Student: The target is ecarpholin S, a basic phospholipase A2 homolog from Echis carinatus: SVVELGKMIIQETGKSPFPSYTSYGCFCGGGERGPPLDATDRCCLAHSCCYDTLPDCSPKTDRYKYKRENGEIICENSTSCKKRICECDKAVAVCLRKNLNTYNKKYTYYPNFWCKGDIEKC

The starting nanobody is: ELQLVESGGGLVQAGGSLTVSCAASGRTSNITAMGWSRQAPGKERELVAGIFADGSTLYADSVKGRFTISRDNAKNTLYLQMNSLKPEDTAMYYCAAQQVFFTSPSGVKIIDYWGQGTQVTVSG

The two are predicted to dock like this:
Amino acid sequence: SVVELGKMIIQETGKSPFPSYTSYGCFCGGGERGPPLDATDRCCLAHSCCYDTLPDCSPKTDRYKYKRENGEIICENSTSCKKRICECDKAVAVCLRKNLNTYNKKYTYYPNFWCKGDIEKC
Amino acid sequence: ELQLVESGGGLVQAGGSLTVSCAASGRTSNITAMGWSRQAPGKERELVAGIFADGSTLYADSVKGRFTISRDNAKNTLYLQMNSLKPEDTAMYYCAAQQVFFTSPSGVKIIDYWGQGTQVTVSG
Repeated sequence: SVVELGKMIIQETGKSPFPSYTSYGCFCGGGERGPPLDATDRCCLAHSCCYDTLPDCSPKTDRYKYKRENGEIICENSTSCKKRICECDKAVAVCLRKNLNTYNKKYTYYPNFWCKGDIEKC
Repeated sequence: ELQLVESGGGLVQAGGSLTVSCAASGRTSNITAMGWSRQAPGKERELVAGIFADGSTLYADSVKGRFTISRDNAKNTLYLQMNSLKPEDTAMYYCAAQQVFFTSPSGVKIIDYWGQGTQVTVSG
């Protein structure tokens, strides 16, 4: 769920998802139109695409468990949905961590009406 | 409430220049971005140029090198200087602004505003 995702993001990046990632660029926080602005925004596009592979799951509300071993996120879940949601969330948290050095504060509240073109496809 | 009023549109010959202005009035605090978009007949509205609160700018590829966005913070006025105008620049030009207000340590209100537009027509 958004609870576990938020914890992962804080633990990986040191940034709170609100406000750092809830309105960032064209895709962080639920945008549909591209192109992604930078590497951080591409992480969020990929995360949206990951959830799109799970049409019968509820990623925003379905709670799951995970643990850490030597800093790595380990998705421990008994159902296919919980495990696959956890893996999507792990991937974005790691991606955001990798791209912290190019995080751009001016994109934190990027106007959605500047995101051009058709709905971005996965 | 923030109000945006565009002015300066008109008819100009190809190759000519024109400046359009957008006066912001009312509650002008917390503007994080302002910009110009345009809509030609039969086309979707498109971004022309934007300016962020830190002064950094962005431009559509079709206007780079010909158009310059600027902002006078003392007058709360946004400008678009358009040089080397082409018939394909003919459009209704809209000013837009975004305000961001923090409502709590974990809450935010984001409000987008649009002006009524000013017509730019490039003949010949």

Where is the site?

Tutor: It spans the target's helical Val2, Val3 and Gly6, loop residues including Phe18 and Ser23, and an aromatic-rich stretch from Lys106 to Asp118. Numbering runs sequentially along each chain, without an antibody scheme. All structures and binding effects here are computed, and none of these nanobodies has been made or tested.

Student: What does Gln98→Leu do in the binder's CDR3?

Tutor: The starting design has no reliable pose, so its contacts are unknown. It is predicted to bind about equally with leucine, and the pose stays uncertain. Gln98 remains.

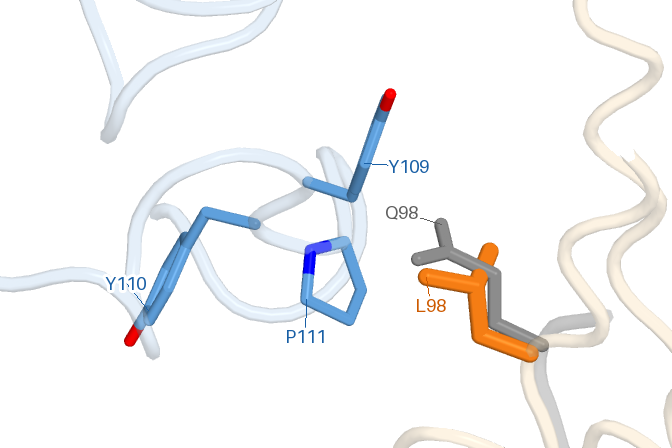
Gln98→Leu is shown with the old side chain gray, the new one orange, and target Tyr109, Tyr110 and Pro111 blue. Throughout, dashed lines are the polar contacts of just the one model drawn; a bond that most other predictions lack is treated as absent in the text.

Student: And Leu58→Ile + Val100→Ile + Ser106→Arg?

Tutor: Position 58 is in CDR2 and the others in CDR3, all without assignable contacts. The set is expected to make little difference and is dropped, with no pose to interpret.

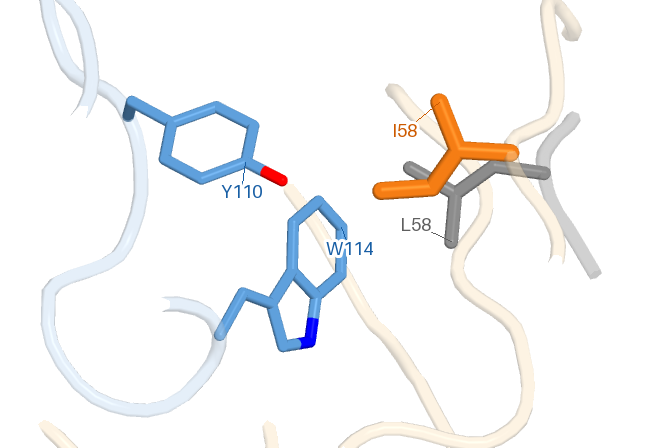
Leu58→Ile appears beside target Tyr110 and Trp114.

Student: What about Ile51→Trp?

Tutor: This CDR2 isoleucine has no known partner either. Tryptophan is expected to hurt, for reasons the unsettled pose cannot reveal, so Ile51 stays.

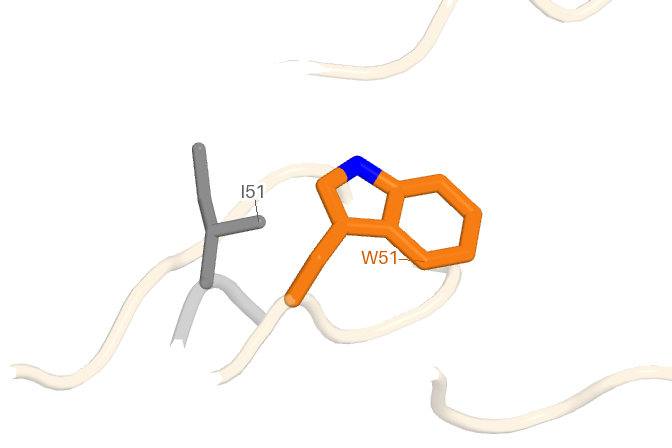
Ile51→Trp has no target residue near enough to draw.

Student: How about Asp54→Ser + Ser106→Arg + Asp112→Glu?

Tutor: Asp54 is in CDR2 and the others in CDR3, again with unknown contacts. This variant is predicted to bind better and becomes the working design. A pose emerges, with Arg106 against target Phe18, Glu112 against target Phe113, and Ser54 lacking a consistent partner. Longer side chains may reach those rings more easily, but no substitution can be credited alone.

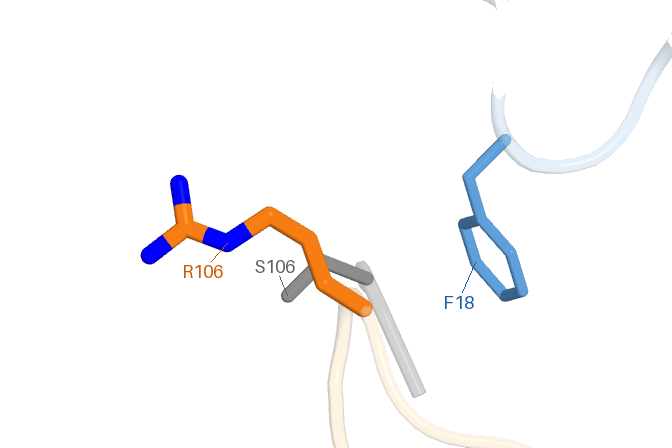
Ser106→Arg is drawn with target Phe18.

Student: What does Leu58→Ile do alone?

Tutor: Leu58 rests against target Tyr110 and Trp114. Predicted binding hardly changes, so leucine stays. Isoleucine keeps only the tryptophan contact, a loss perhaps offset as Ser56 hydrogen-bonds to target Lys106, and Val108 and Ile110 meet target Tyr109.

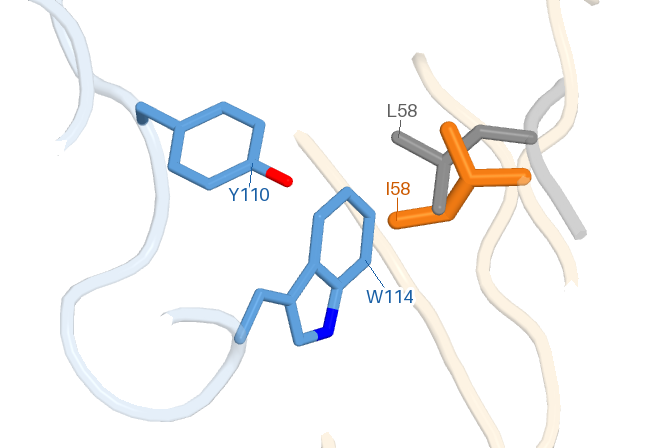
Target Tyr110 and Trp114 accompany Leu58→Ile.

Student: And Phe52→Met + Leu58→Ile + Val100→Ile?

Tutor: Phe52, in CDR2, contacts target Lys106, Tyr107, Tyr110 and Trp114. Leu58 shares the latter two, and Val100 touches target Tyr109. The combination is expected neither to help nor to hurt, and is set aside. Met52 loses target Tyr107, Ile58 loses target Tyr110, and Arg106 leaves target Phe18. New contacts elsewhere, including Leu47 with target Lys116, may compensate.

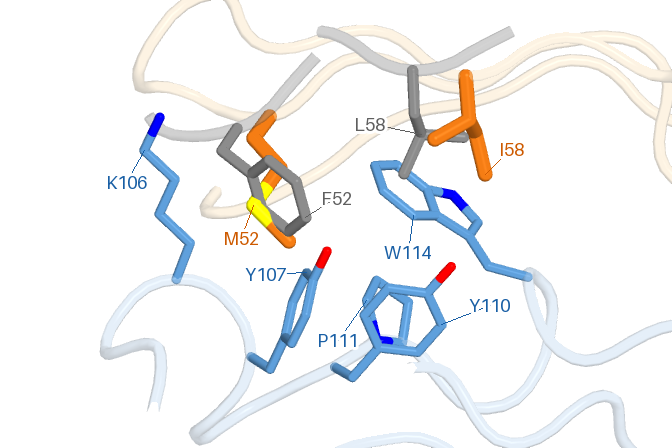
Phe52→Met + Leu58→Ile appears among target Lys106, Tyr107, Tyr110, Pro111 and Trp114.

Student: What about Val100→Ile by itself?

Tutor: Valine lies against target Tyr109. The variant is predicted to bind similarly, so Val100 remains. Isoleucine meets the same ring, suggesting either side chain suffices. Even a new salt bridge between binder Glu44 and target Arg33 brings no evident advantage.

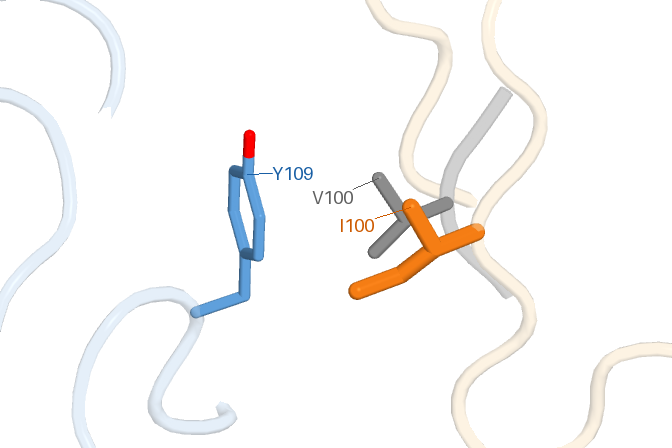
Val100→Ile is shown beside target Tyr109.

Student: What happens with Gly50→Trp + Pro105→Lys + Arg106→Phe?

Tutor: Gly50 in CDR2 grazes target Trp114, while the two CDR3 residues brush target Phe18. The result is predicted to bind far worse and is rejected. No dependable pose survives. Tryptophan may overcrowd glycine's space, though losing proline could also reshape CDR3.

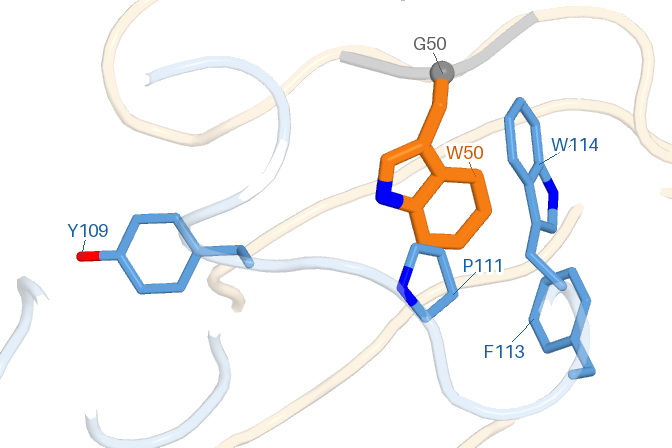
Gly50→Trp appears with target Tyr109, Pro111, Phe113 and Trp114, the old binder overlaid on the new pose.

Student: And Met34→Val in CDR1?

Tutor: Methionine makes only glancing contact with target Trp114. Valine is expected to help slightly and joins the working design. Its contact is equally marginal, so the interface does not explain the gain.

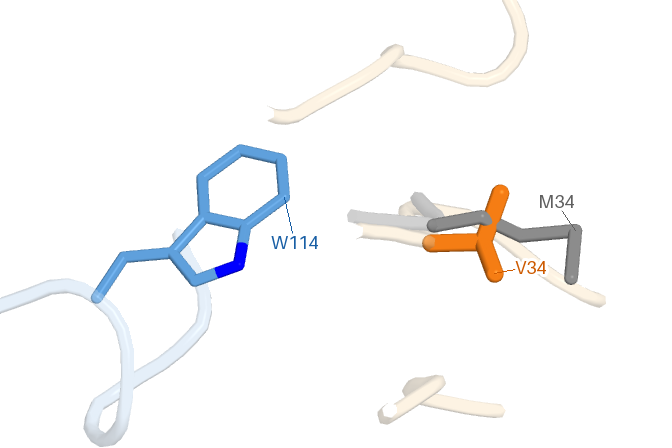
Met34→Val is drawn with target Trp114.

Student: How does Ala97→Ile + Gln98→Tyr + Glu112→Tyr fare?

Tutor: In CDR3, Ala97 skims target Phe113 and Glu112 rests on it. Gln98 hydrogen-bonds to the backbone of target Tyr109 and lies against target Pro111 and Phe113. These substitutions are expected to hurt greatly and are discarded. The pose becomes uncertain, possibly because larger side chains crowd this patch and glutamine's hydrogen bond is lost.

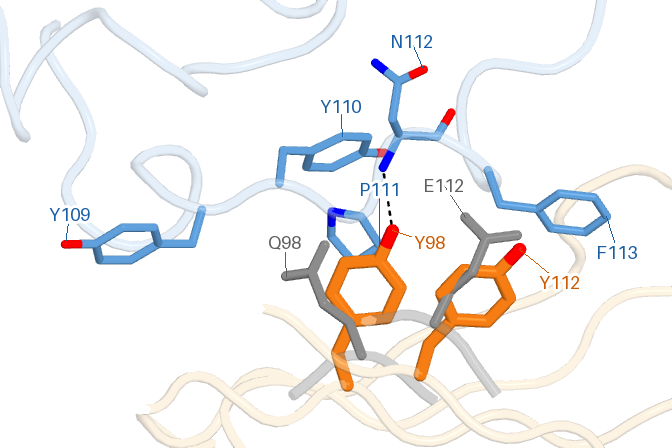
Gln98→Tyr + Glu112→Tyr is shown with the target stretch from Tyr109 to Phe113.

Student: What about Phe102→Ile + Gly107→Ser + Glu112→Pro, all in CDR3?

Tutor: Phe102 contacts target Tyr109, Gly107 grazes target Phe18, and Glu112 meets target Phe113. Expected binding is about level, so the working design stands. Ile102 only brushes target Phe18 and Tyr109, and Ser107 has no stable partner. Pro112 still meets target Phe113, suggesting that this contact needs no charge.

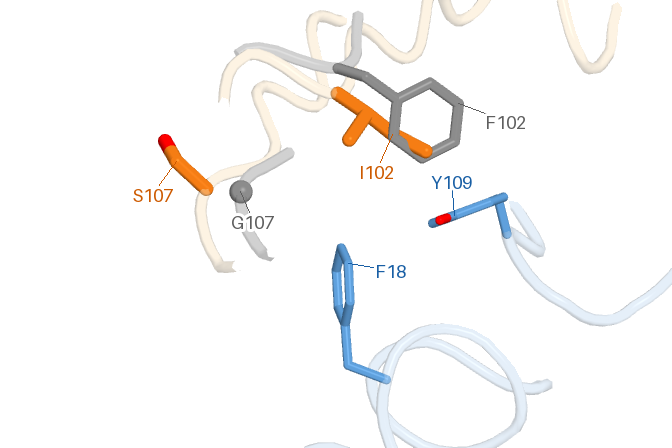
Phe102→Ile + Gly107→Ser appears with target Phe18 and Tyr109.

Student: And Gly50→Asn + Leu58→Trp + Ile110→Gln?

Tutor: Gly50 skims target Trp114, Leu58 contacts that ring and target Tyr110, and Ile110 in CDR3 touches target Tyr109. This round's variant is predicted to bind much worse and is dropped. It cannot be placed reliably. Extra bulk in CDR2, or a polar group replacing a hydrophobic contact, could be responsible.

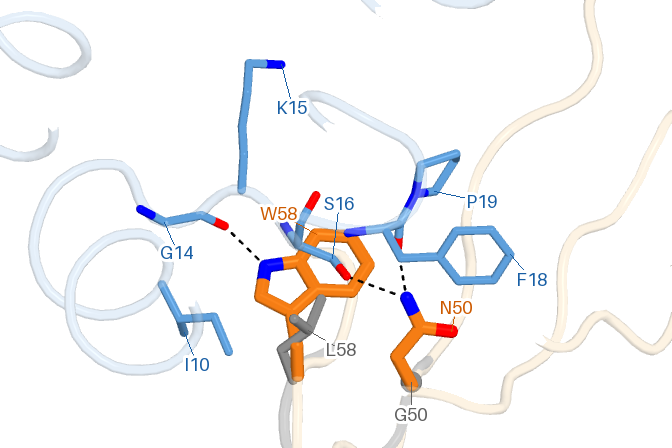
Leu58→Trp + Gly50→Asn appears with target Ile10, Lys15, Phe18 and Pro19, the old binder overlaid on the new pose.

Student: What does Phe102→Leu + Arg106→Tyr + Lys109→Ile do?

Tutor: In CDR3, Phe102 rests on target Tyr109, Arg106 now only grazes target Phe18, and Lys109 has no regular partner. Together the substitutions are expected to help slightly, and all carry forward. Leu102 meets target Phe18, Tyr106 covers target Val2, Val3 and Gly6, and Ile109 remains unengaged. A flat ring plausibly suits that small nonpolar helix surface, though its effect is not isolated.

Elsewhere, Thr32 reaches target Tyr109, Glu46 forms a salt bridge with target Lys116, and Thr57 makes a backbone hydrogen bond to target Lys106, while Phe52 loses target Tyr107.

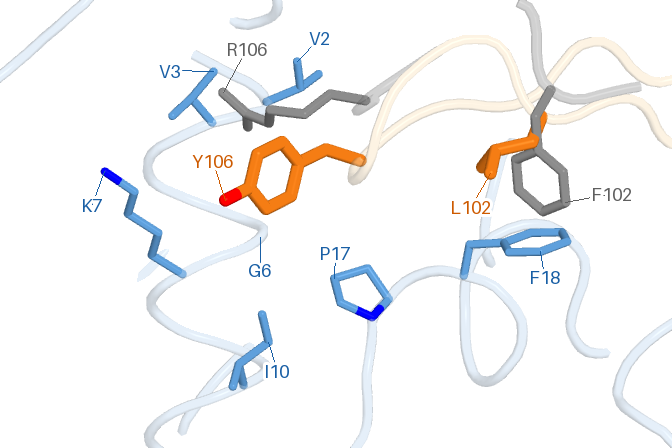
Arg106→Tyr + Phe102→Leu appears with target Val2, Val3, Gly6 and Phe18, the old binder superimposed on the new pose.

Student: How about Val34→Met + Tyr106→Arg + Ile110→Leu?

Tutor: Val34 brushes target Trp114, Tyr106 covers the helix patch, and Ile110 now contacts target Ser23. The variant is predicted to bind worse and is not kept. All three replacements touch the target only lightly, with Arg106 off the helix, and Glu46 loses its salt bridge. Reduced CDR3 packing may contribute, as may undoing the valine.

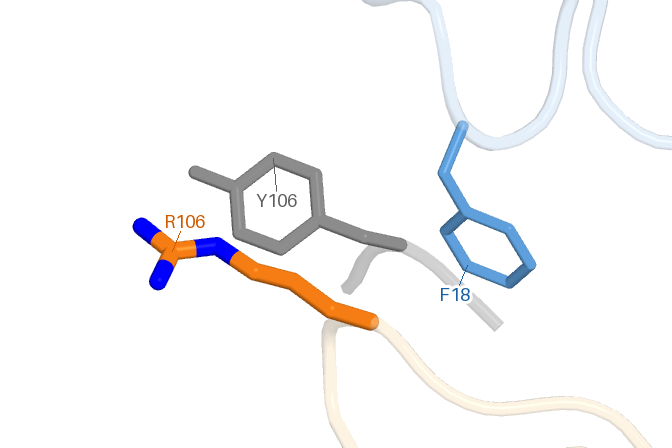
Tyr106→Arg is shown with target Phe18, the old binder laid over the new pose.

Student: And Val34→Met + Leu102→Ile + Glu112→Asp?

Tutor: Val34 skims target Trp114, while Leu102 and Glu112 lie against target Phe18 and Phe113, respectively. This set is expected to hurt badly, leaving the working design unchanged. The pose shifts, Ile102 has no lasting contact, and the recent gains at binder Thr32, Glu46 and Thr57 vanish, although Asp112 retains target Phe113. Isoleucine's branching may fit poorly, but it appears in an earlier neutral combination, so the cause is unresolved.

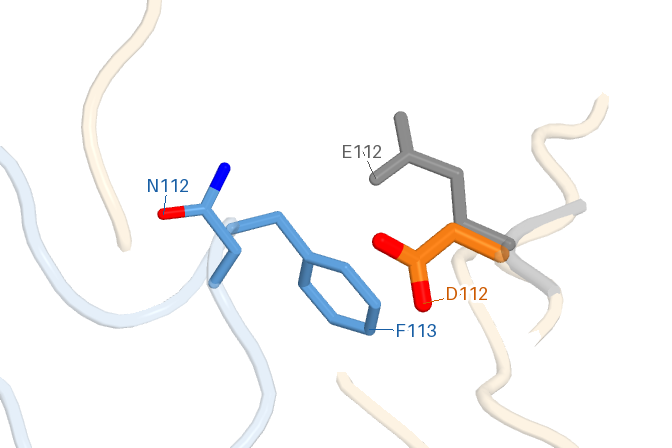
Glu112→Asp appears with target Asn112 and Phe113, the old binder overlaid on the new pose.

Student: What about Val34→Ile + Thr57→Gln + Leu58→Tyr?

Tutor: Val34 grazes target Trp114. In CDR2, Thr57 has its backbone hydrogen bond to target Lys106, and Leu58 contacts target Lys106, Tyr110 and Trp114. The variant is predicted to bind worse and is set aside. Gln57 loses the bond, Ile34 and Tyr58 merely brush target Trp114, and binder Phe52 and Ser56 leave target Lys106. Tyrosine may be too bulky for leucine's place.

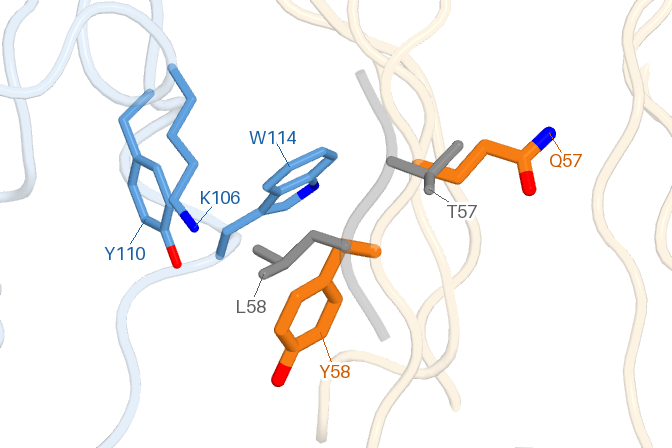
Leu58→Tyr + Thr57→Gln is drawn with target Lys106, Tyr110 and Trp114.

Student: Which design is best overall?

Tutor: The one carrying Met34→Val + Asp54→Ser + Phe102→Leu + Ser106→Tyr + Lys109→Ile + Asp112→Glu: ELQLVESGGGLVQAGGSLTVSCAASGRTSNITAVGWSRQAPGKERELVAGIFASGSTLYADSVKGRFTISRDNAKNTLYLQMNSLKPEDTAMYYCAAQQVFLTSPYGVIIIEYWGQGTQVTVSG

It is predicted to bind far better than the start, with moderate confidence in its interface.

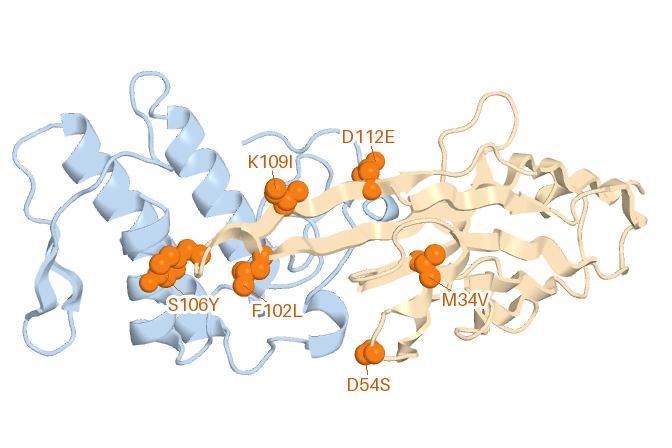
The final complex shows the target pale blue, the binder pale orange, and side chains differing from the start as orange spheres.

Student: What does this target want from a binder?

Tutor: The predictions favor well-sized, mostly hydrophobic side chains against its aromatic rings. Binder Phe52 and Leu58 cover target Tyr110 and Trp114, Val100 meets target Tyr109, and Leu102 and Val108 meet target Phe18. Binder Tyr106 adds a ring against the target's first helix.

Polar residues complete the modelled interface: Gln98 bonds to the target backbone, Glu112 lies against target Phe113, Thr57 bonds to target Lys106, and framework Glu46 pairs with target Lys116. Valine is slightly preferred to methionine at binder position 34.

The predictions argue against enlarging binder Gly50, putting large aromatics at position 58, or adding bulk at 97, 98 and 112 together, although each warning rests on combined substitutions.